# Side-chain replacements in a minibinder

The target is the histidine kinase/HSP90-like ATPase domain-containing protein from Clostridiales bacterium.

Target sequence: MKNRSEIRMPAGAGNILPLRLFFSGMATRAGLDVDDIEDVKAAVSEACVLLMAGAGGGELRITVESGDGLWAECAVEGYEEETFDADAAGMSRIILEALADEADFFDRDGKTERLSFKFRTRV

Starting binder: SREERIKKLLAAFKVYLEYLKKNGGSPEFIEFIESLIRELEERGESGEYDFEKISQYATDFALKQIESK

All structures here are modeled, so every effect on binding is a prediction rather than a measurement.

## 1. p.Tyr16Val + p.Ser55Lys

Problem: What is your best estimate: does p.Tyr16Val + p.Ser55Lys strengthen, weaken or preserve binding?

Solution: It greatly weakens it, by this prediction. Originally, binder Tyr16 rests against target Gly90 and Ile94, and binder Ser55 hydrogen-bonds to target Glu46. The variant cannot be placed reliably, so its contacts are unknown. The starting binder remains the working design until a variant improves on it.

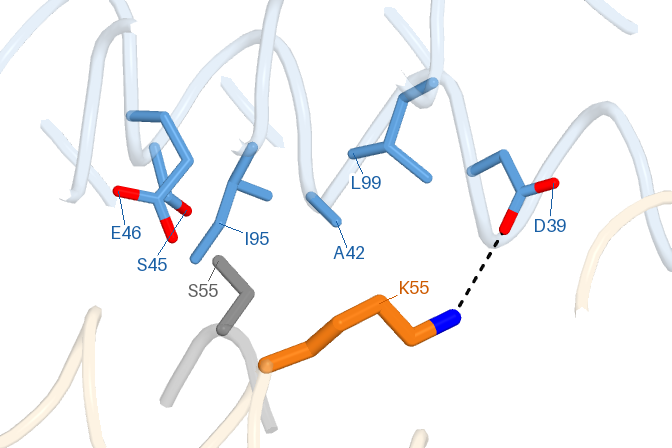
p.Ser55Lys near target Asp39 and Glu46, with the old side chain gray, the new one orange and target residues blue. Each close-up shows one of several predicted models, with close polar atoms joined by dashes; some don't hold up in repeat predictions, and the text doesn't count them.

## 2. p.Phe51Val + p.Ile66Val

Problem: Say we engineer in p.Phe51Val + p.Ile66Val. Gain, loss or no real change?

Solution: A large predicted loss. In binder helix 3, Val51 keeps target Leu99 but loses Asp39. Binder Val66 gives up isoleucine's packing against target Met52, Ala53, Asp85 and Ala88. Valine may be too short at either site.

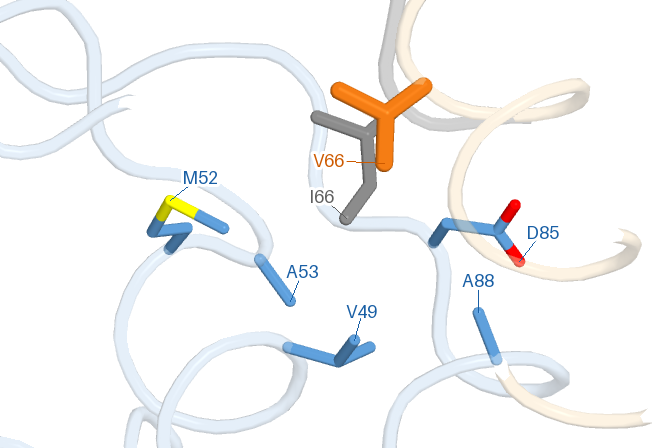
p.Ile66Val beside target Met52, Ala53, Asp85 and Ala88.

## 3. p.Phe13Tyr + p.Phe29Leu

Problem: Is p.Phe13Tyr + p.Phe29Leu likely to strengthen binding?

Solution: No, predicted binding falls sharply. Binder Phe13 ordinarily covers target Met91, Ile94 and Ile95, while binder Phe29 meets target Asp87 and Met91. Burying a hydroxyl could be costly, but no trustworthy model of this complex emerges to support that guess.

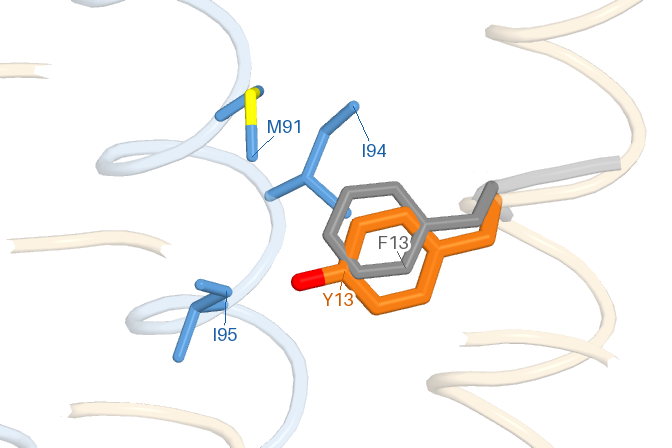
p.Phe13Tyr with target Met91, Ile94 and Ile95.

## 4. p.Arg5Ala + p.Phe13Leu

Problem: Does p.Arg5Ala + p.Phe13Leu reduce binding?

Solution: Yes, severely in the model. In binder helix 1, Ala5 forfeits arginine's salt bridges to target Asp36, Asp39 and Asp101. Binder Leu13 retains only target Ile94 of the ring's three partners. Lost charge pairing and lost packing may both contribute.

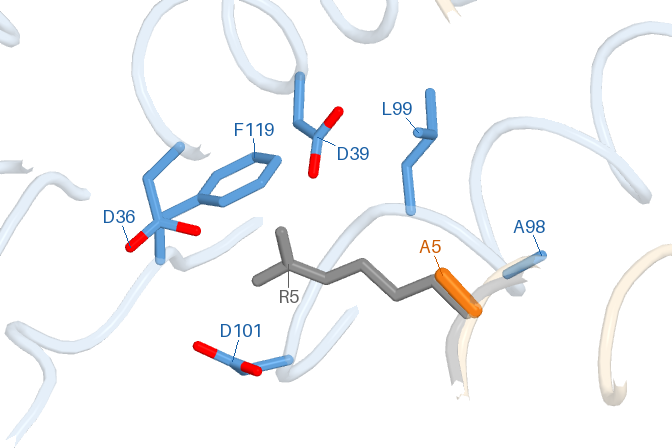
p.Arg5Ala near target Asp36, Asp39 and Asp101.

## 5. p.Ser55Arg

Problem: Could p.Ser55Arg weaken the interaction?

Solution: Yes, a steep decline is predicted. Arginine trades serine's hydrogen bond to target Glu46 for contacts including a salt bridge to Asp39. Meanwhile, binder Arg2 and Arg5 lose their bridges to target Asp35 and Asp101, respectively. A third arginine around target Asp39 may disturb the other two.

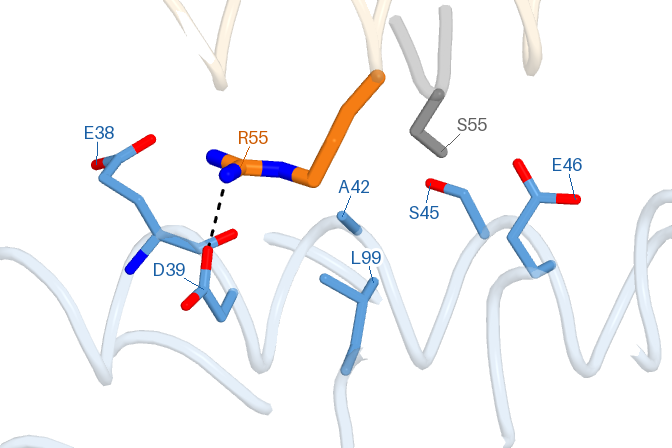
p.Ser55Arg among target Glu38, Asp39, Ala42 and Glu46.

## 6. p.Gln65Asn

Problem: Would you kindly tell me whether p.Gln65Asn improves affinity?

Solution: No, computed affinity drops. Binder Gln65, in helix 3, only grazes target Asp85 and Asp87, and the shorter asparagine brushes Asp85 alone. Neighboring binder Ile66 loses target Met52, but these small shifts offer no clear explanation.

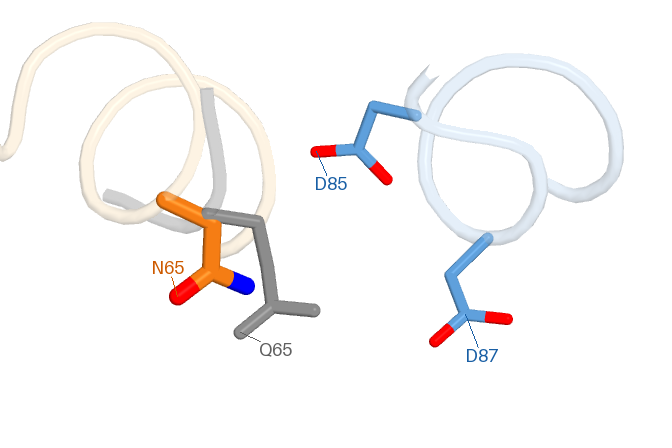
p.Gln65Asn beside target Asp85 and Asp87.

## 7. p.Ala62Glu

Problem: Would you estimate that p.Ala62Glu strengthens, weakens or preserves binding?

Solution: It weakens it, by this prediction. On binder helix 3, glutamate keeps alanine's contact with target Ala88, adds Val49 and Met91, and hydrogen-bonds to Ser92. However, it approaches target Glu46, which loses its bond to binder Ser55. Repulsion plausibly outweighs the additions.

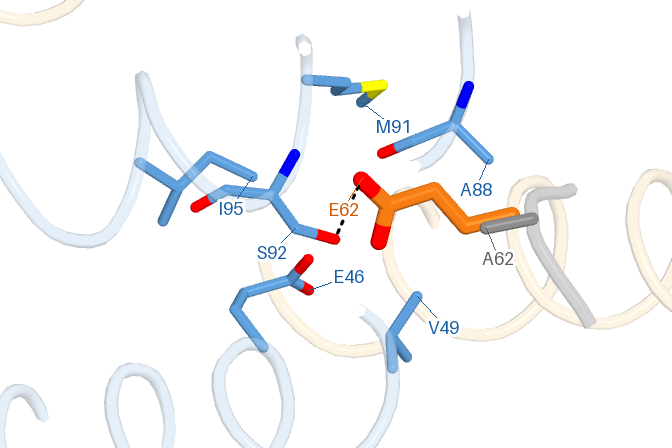
p.Ala62Glu among target Glu46, Ala88 and Ser92.

## 8. p.Arg5Lys

Problem: Suppose we introduce p.Arg5Lys. Gain, loss or no real change?

Solution: A predicted gain, and this becomes the working design. Lysine keeps the salt bridges to target Asp36 and Asp39 and the hydrogen bond to Leu99's backbone. It loses target Asp101 and Phe119 and sits near the like-charged Arg122, so the contacts leave the improvement unexplained.

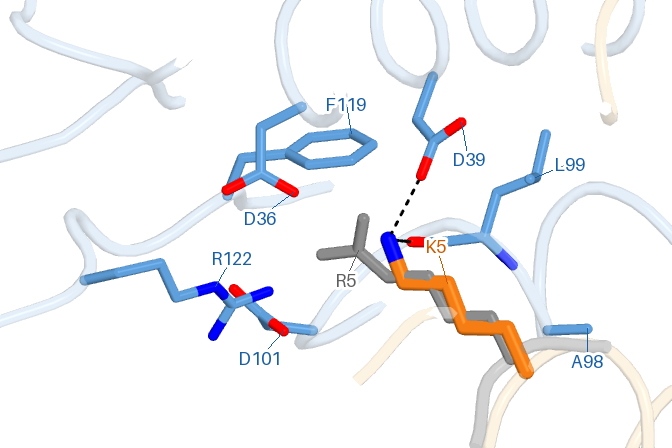
p.Arg5Lys with target Asp36, Asp39, Leu99 and Arg122.

## 9. p.Lys5Gln + p.Ser26Ala

Problem: Should we expect p.Lys5Gln + p.Ser26Ala to strengthen binding?

Solution: No, modeled binding is much weaker. Glutamine preserves the hydrogen bond to target Leu99 but cannot form salt bridges. Binder loop residue 26 skims target Asp87 either way, making the missing charge the likelier cause.

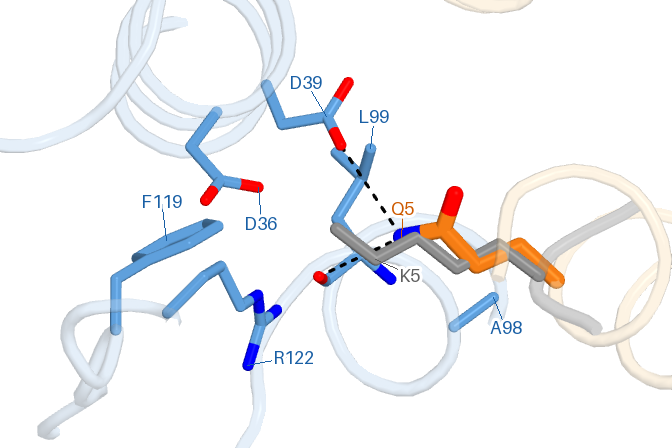
p.Lys5Gln near target Asp36, Asp39 and Leu99.

## 10. p.Lys69Phe

Problem: Does p.Lys69Phe reduce binding?

Solution: Yes, a reduction is predicted. The binder's terminal lysine pairs with target Asp85 and hydrogen-bonds to Phe84's backbone. Phenylalanine finds no lasting partner, suggesting that this target loop prefers a positive, polar side chain.

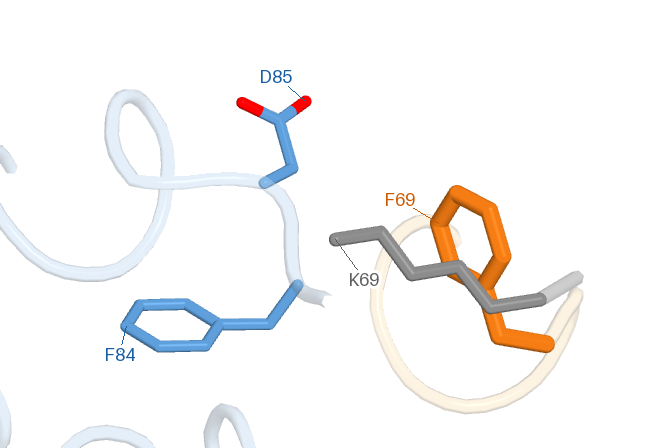
p.Lys69Phe beside target Phe84 and Asp85.

## 11. p.Phe29Trp + p.Ser46Thr

Problem: Could p.Phe29Trp + p.Ser46Thr weaken the interaction?

Solution: Unlikely; it is expected to stay similar, and neither replacement is kept. In binder helix 2, Trp29 adds target Ala88 to Asp87 and Met91, while binder residue 46 stays off the interface. Losses elsewhere, including binder Ser55's bond to target Glu46, may cancel the extra packing.

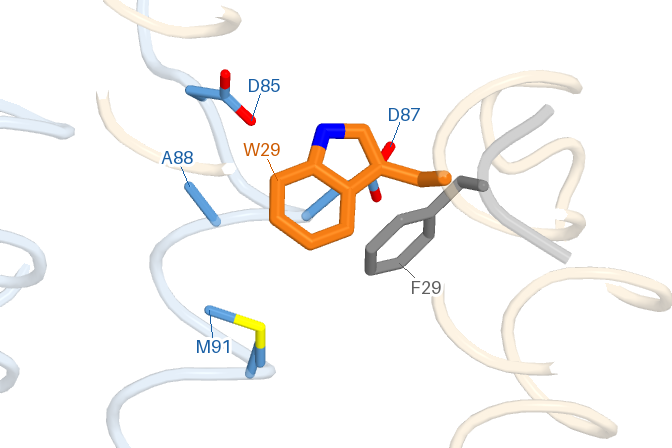
p.Phe29Trp with target Asp87, Ala88 and Met91.

## 12. p.Ala58Ser + p.Lys69Ile

Problem: Could you please tell me whether p.Ala58Ser + p.Lys69Ile improves affinity?

Solution: No, predicted affinity drops substantially. Binder Ser58 retains alanine's contact with target Met91 and hydrogen-bonds to Glu46, but binder Thr59 loses its own bond there. Isoleucine abandons lysine's hold on target Phe84 and Asp85. The pair seems to swap one hydrogen bond for another while sacrificing a salt bridge.

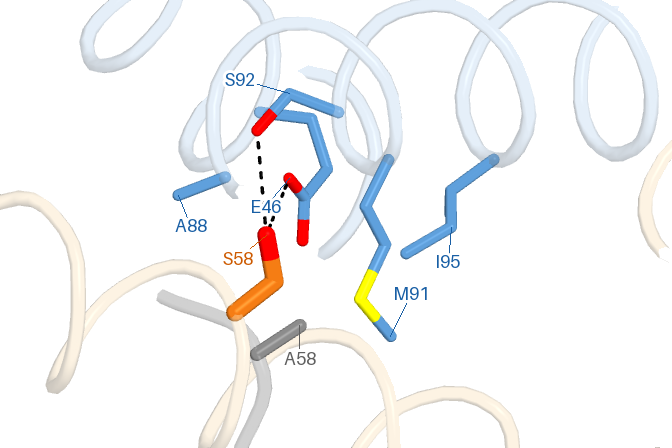
p.Ala58Ser near target Glu46 and Met91.

## 13. p.Tyr16Phe + p.Phe51Leu

Problem: By your estimate, does p.Tyr16Phe + p.Phe51Leu strengthen, weaken or preserve binding?

Solution: It strengthens it in the model, and both replacements join the working design. Without its hydroxyl, the helix 1 ring adds target Asp87 and Met91 to Gly90 and Ile94. Binder Leu51 maintains contact with target Leu99. Closer ring packing may explain the gain, though neither replacement is tested alone.

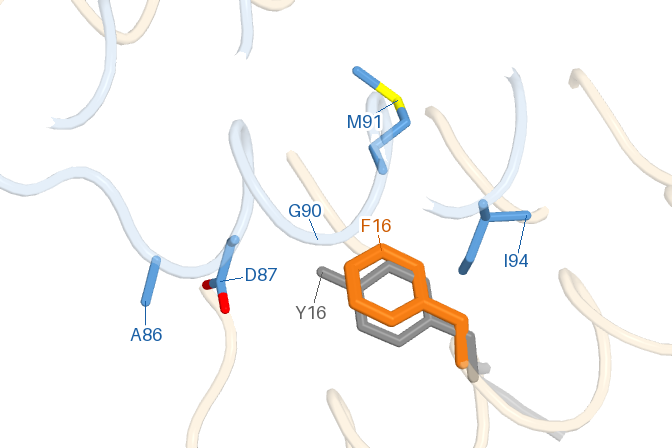
p.Tyr16Phe among target Asp87, Gly90, Met91 and Ile94.

## 14. p.Arg2Gln + p.Thr59Val

Problem: Say we build in p.Arg2Gln + p.Thr59Val. Gain, loss or no real change?

Solution: A computed gain, so both are carried forward. Binder Gln2 exchanges salt bridges for packing against target Asp35 and a hydrogen bond to Asp39. Binder Val59 drops threonine's bond to target Glu46, keeps Val49 and adds Ser45. A nonpolar side chain may suit this spot, but either replacement could be responsible.

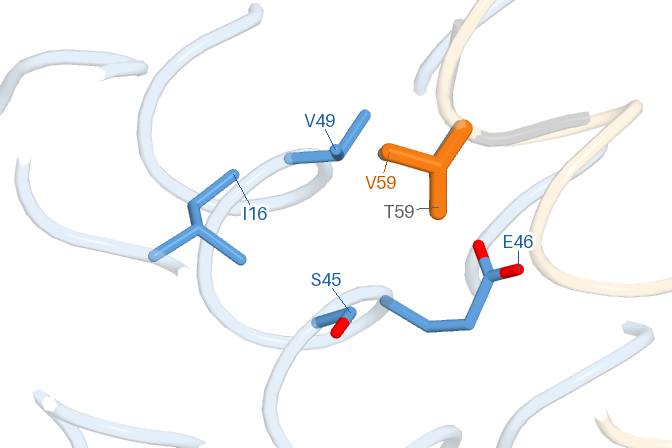
p.Thr59Val beside target Ser45, Glu46 and Val49.

## 15. p.Lys5Trp

Problem: Is p.Lys5Trp likely to strengthen binding?

Solution: No, it is predicted to weaken it greatly. Tryptophan makes no persistent contact, surrendering lysine's links to target Asp36, Asp39 and Leu99. Bulk apparently cannot substitute for charge at this acidic patch.

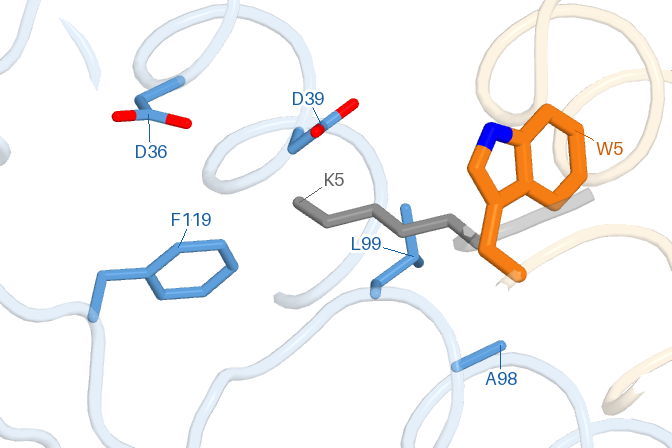
p.Lys5Trp near target Asp36, Asp39 and Leu99.

## 16. p.Gln65Ser

Problem: Does p.Gln65Ser reduce binding?

Solution: No, predicted binding holds, and the working design is unchanged. Serine turns a glancing contact with target Asp85 into a hydrogen bond, perhaps worth little where water competes for it.

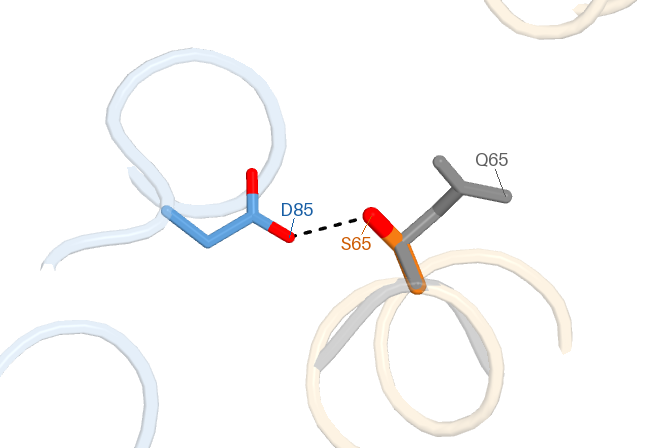
p.Gln65Ser beside target Asp85.

## What the predictions favor

The best design carries p.Arg2Gln + p.Arg5Lys + p.Tyr16Phe + p.Phe51Leu + p.Thr59Val. It is predicted to bind far better than the start, with a confidently modeled interface.

Final binder: SQEEKIKKLLAAFKVFLEYLKKNGGSPEFIEFIESLIRELEERGESGEYDLEKISQYAVDFALKQIESK

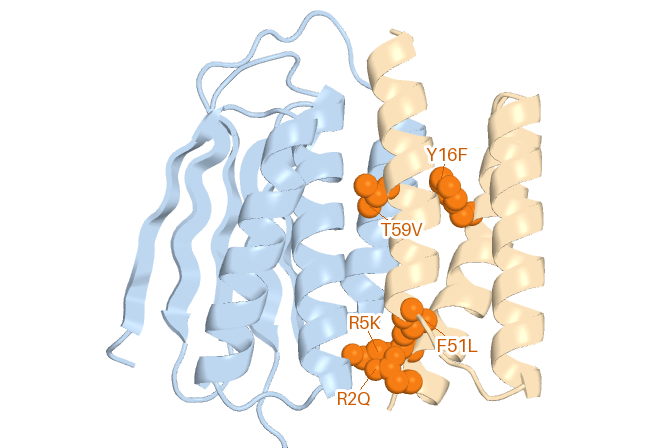
The final complex, with the target pale blue, the binder pale orange and the replaced side chains as orange spheres.

The predictions favor hydrophobic cover for target Met91, Ile94 and Ile95, supplied by binder Leu9, Phe13, Phe16 and Phe29. Along binder helix 3, Leu51, Val59, Leu63 and Ile66 extend the packing to target Leu99, Val49 and Ala53.

They also favor positive charge at binder position 5, preferably lysine, facing target Asp36 and Asp39, and lysine at binder position 69 beside target Asp85. Binder position 2 tolerates neutral glutamine, and small, polar Ser55 suits target Glu46.

In the binder, they argue against uncharged residues at 5, long positive ones at 55, glutamate at 62, asparagine at 65 and hydrophobic ones at 69. Altering Phe13 or shortening Ile66 also looks risky, although that evidence comes only from paired replacements.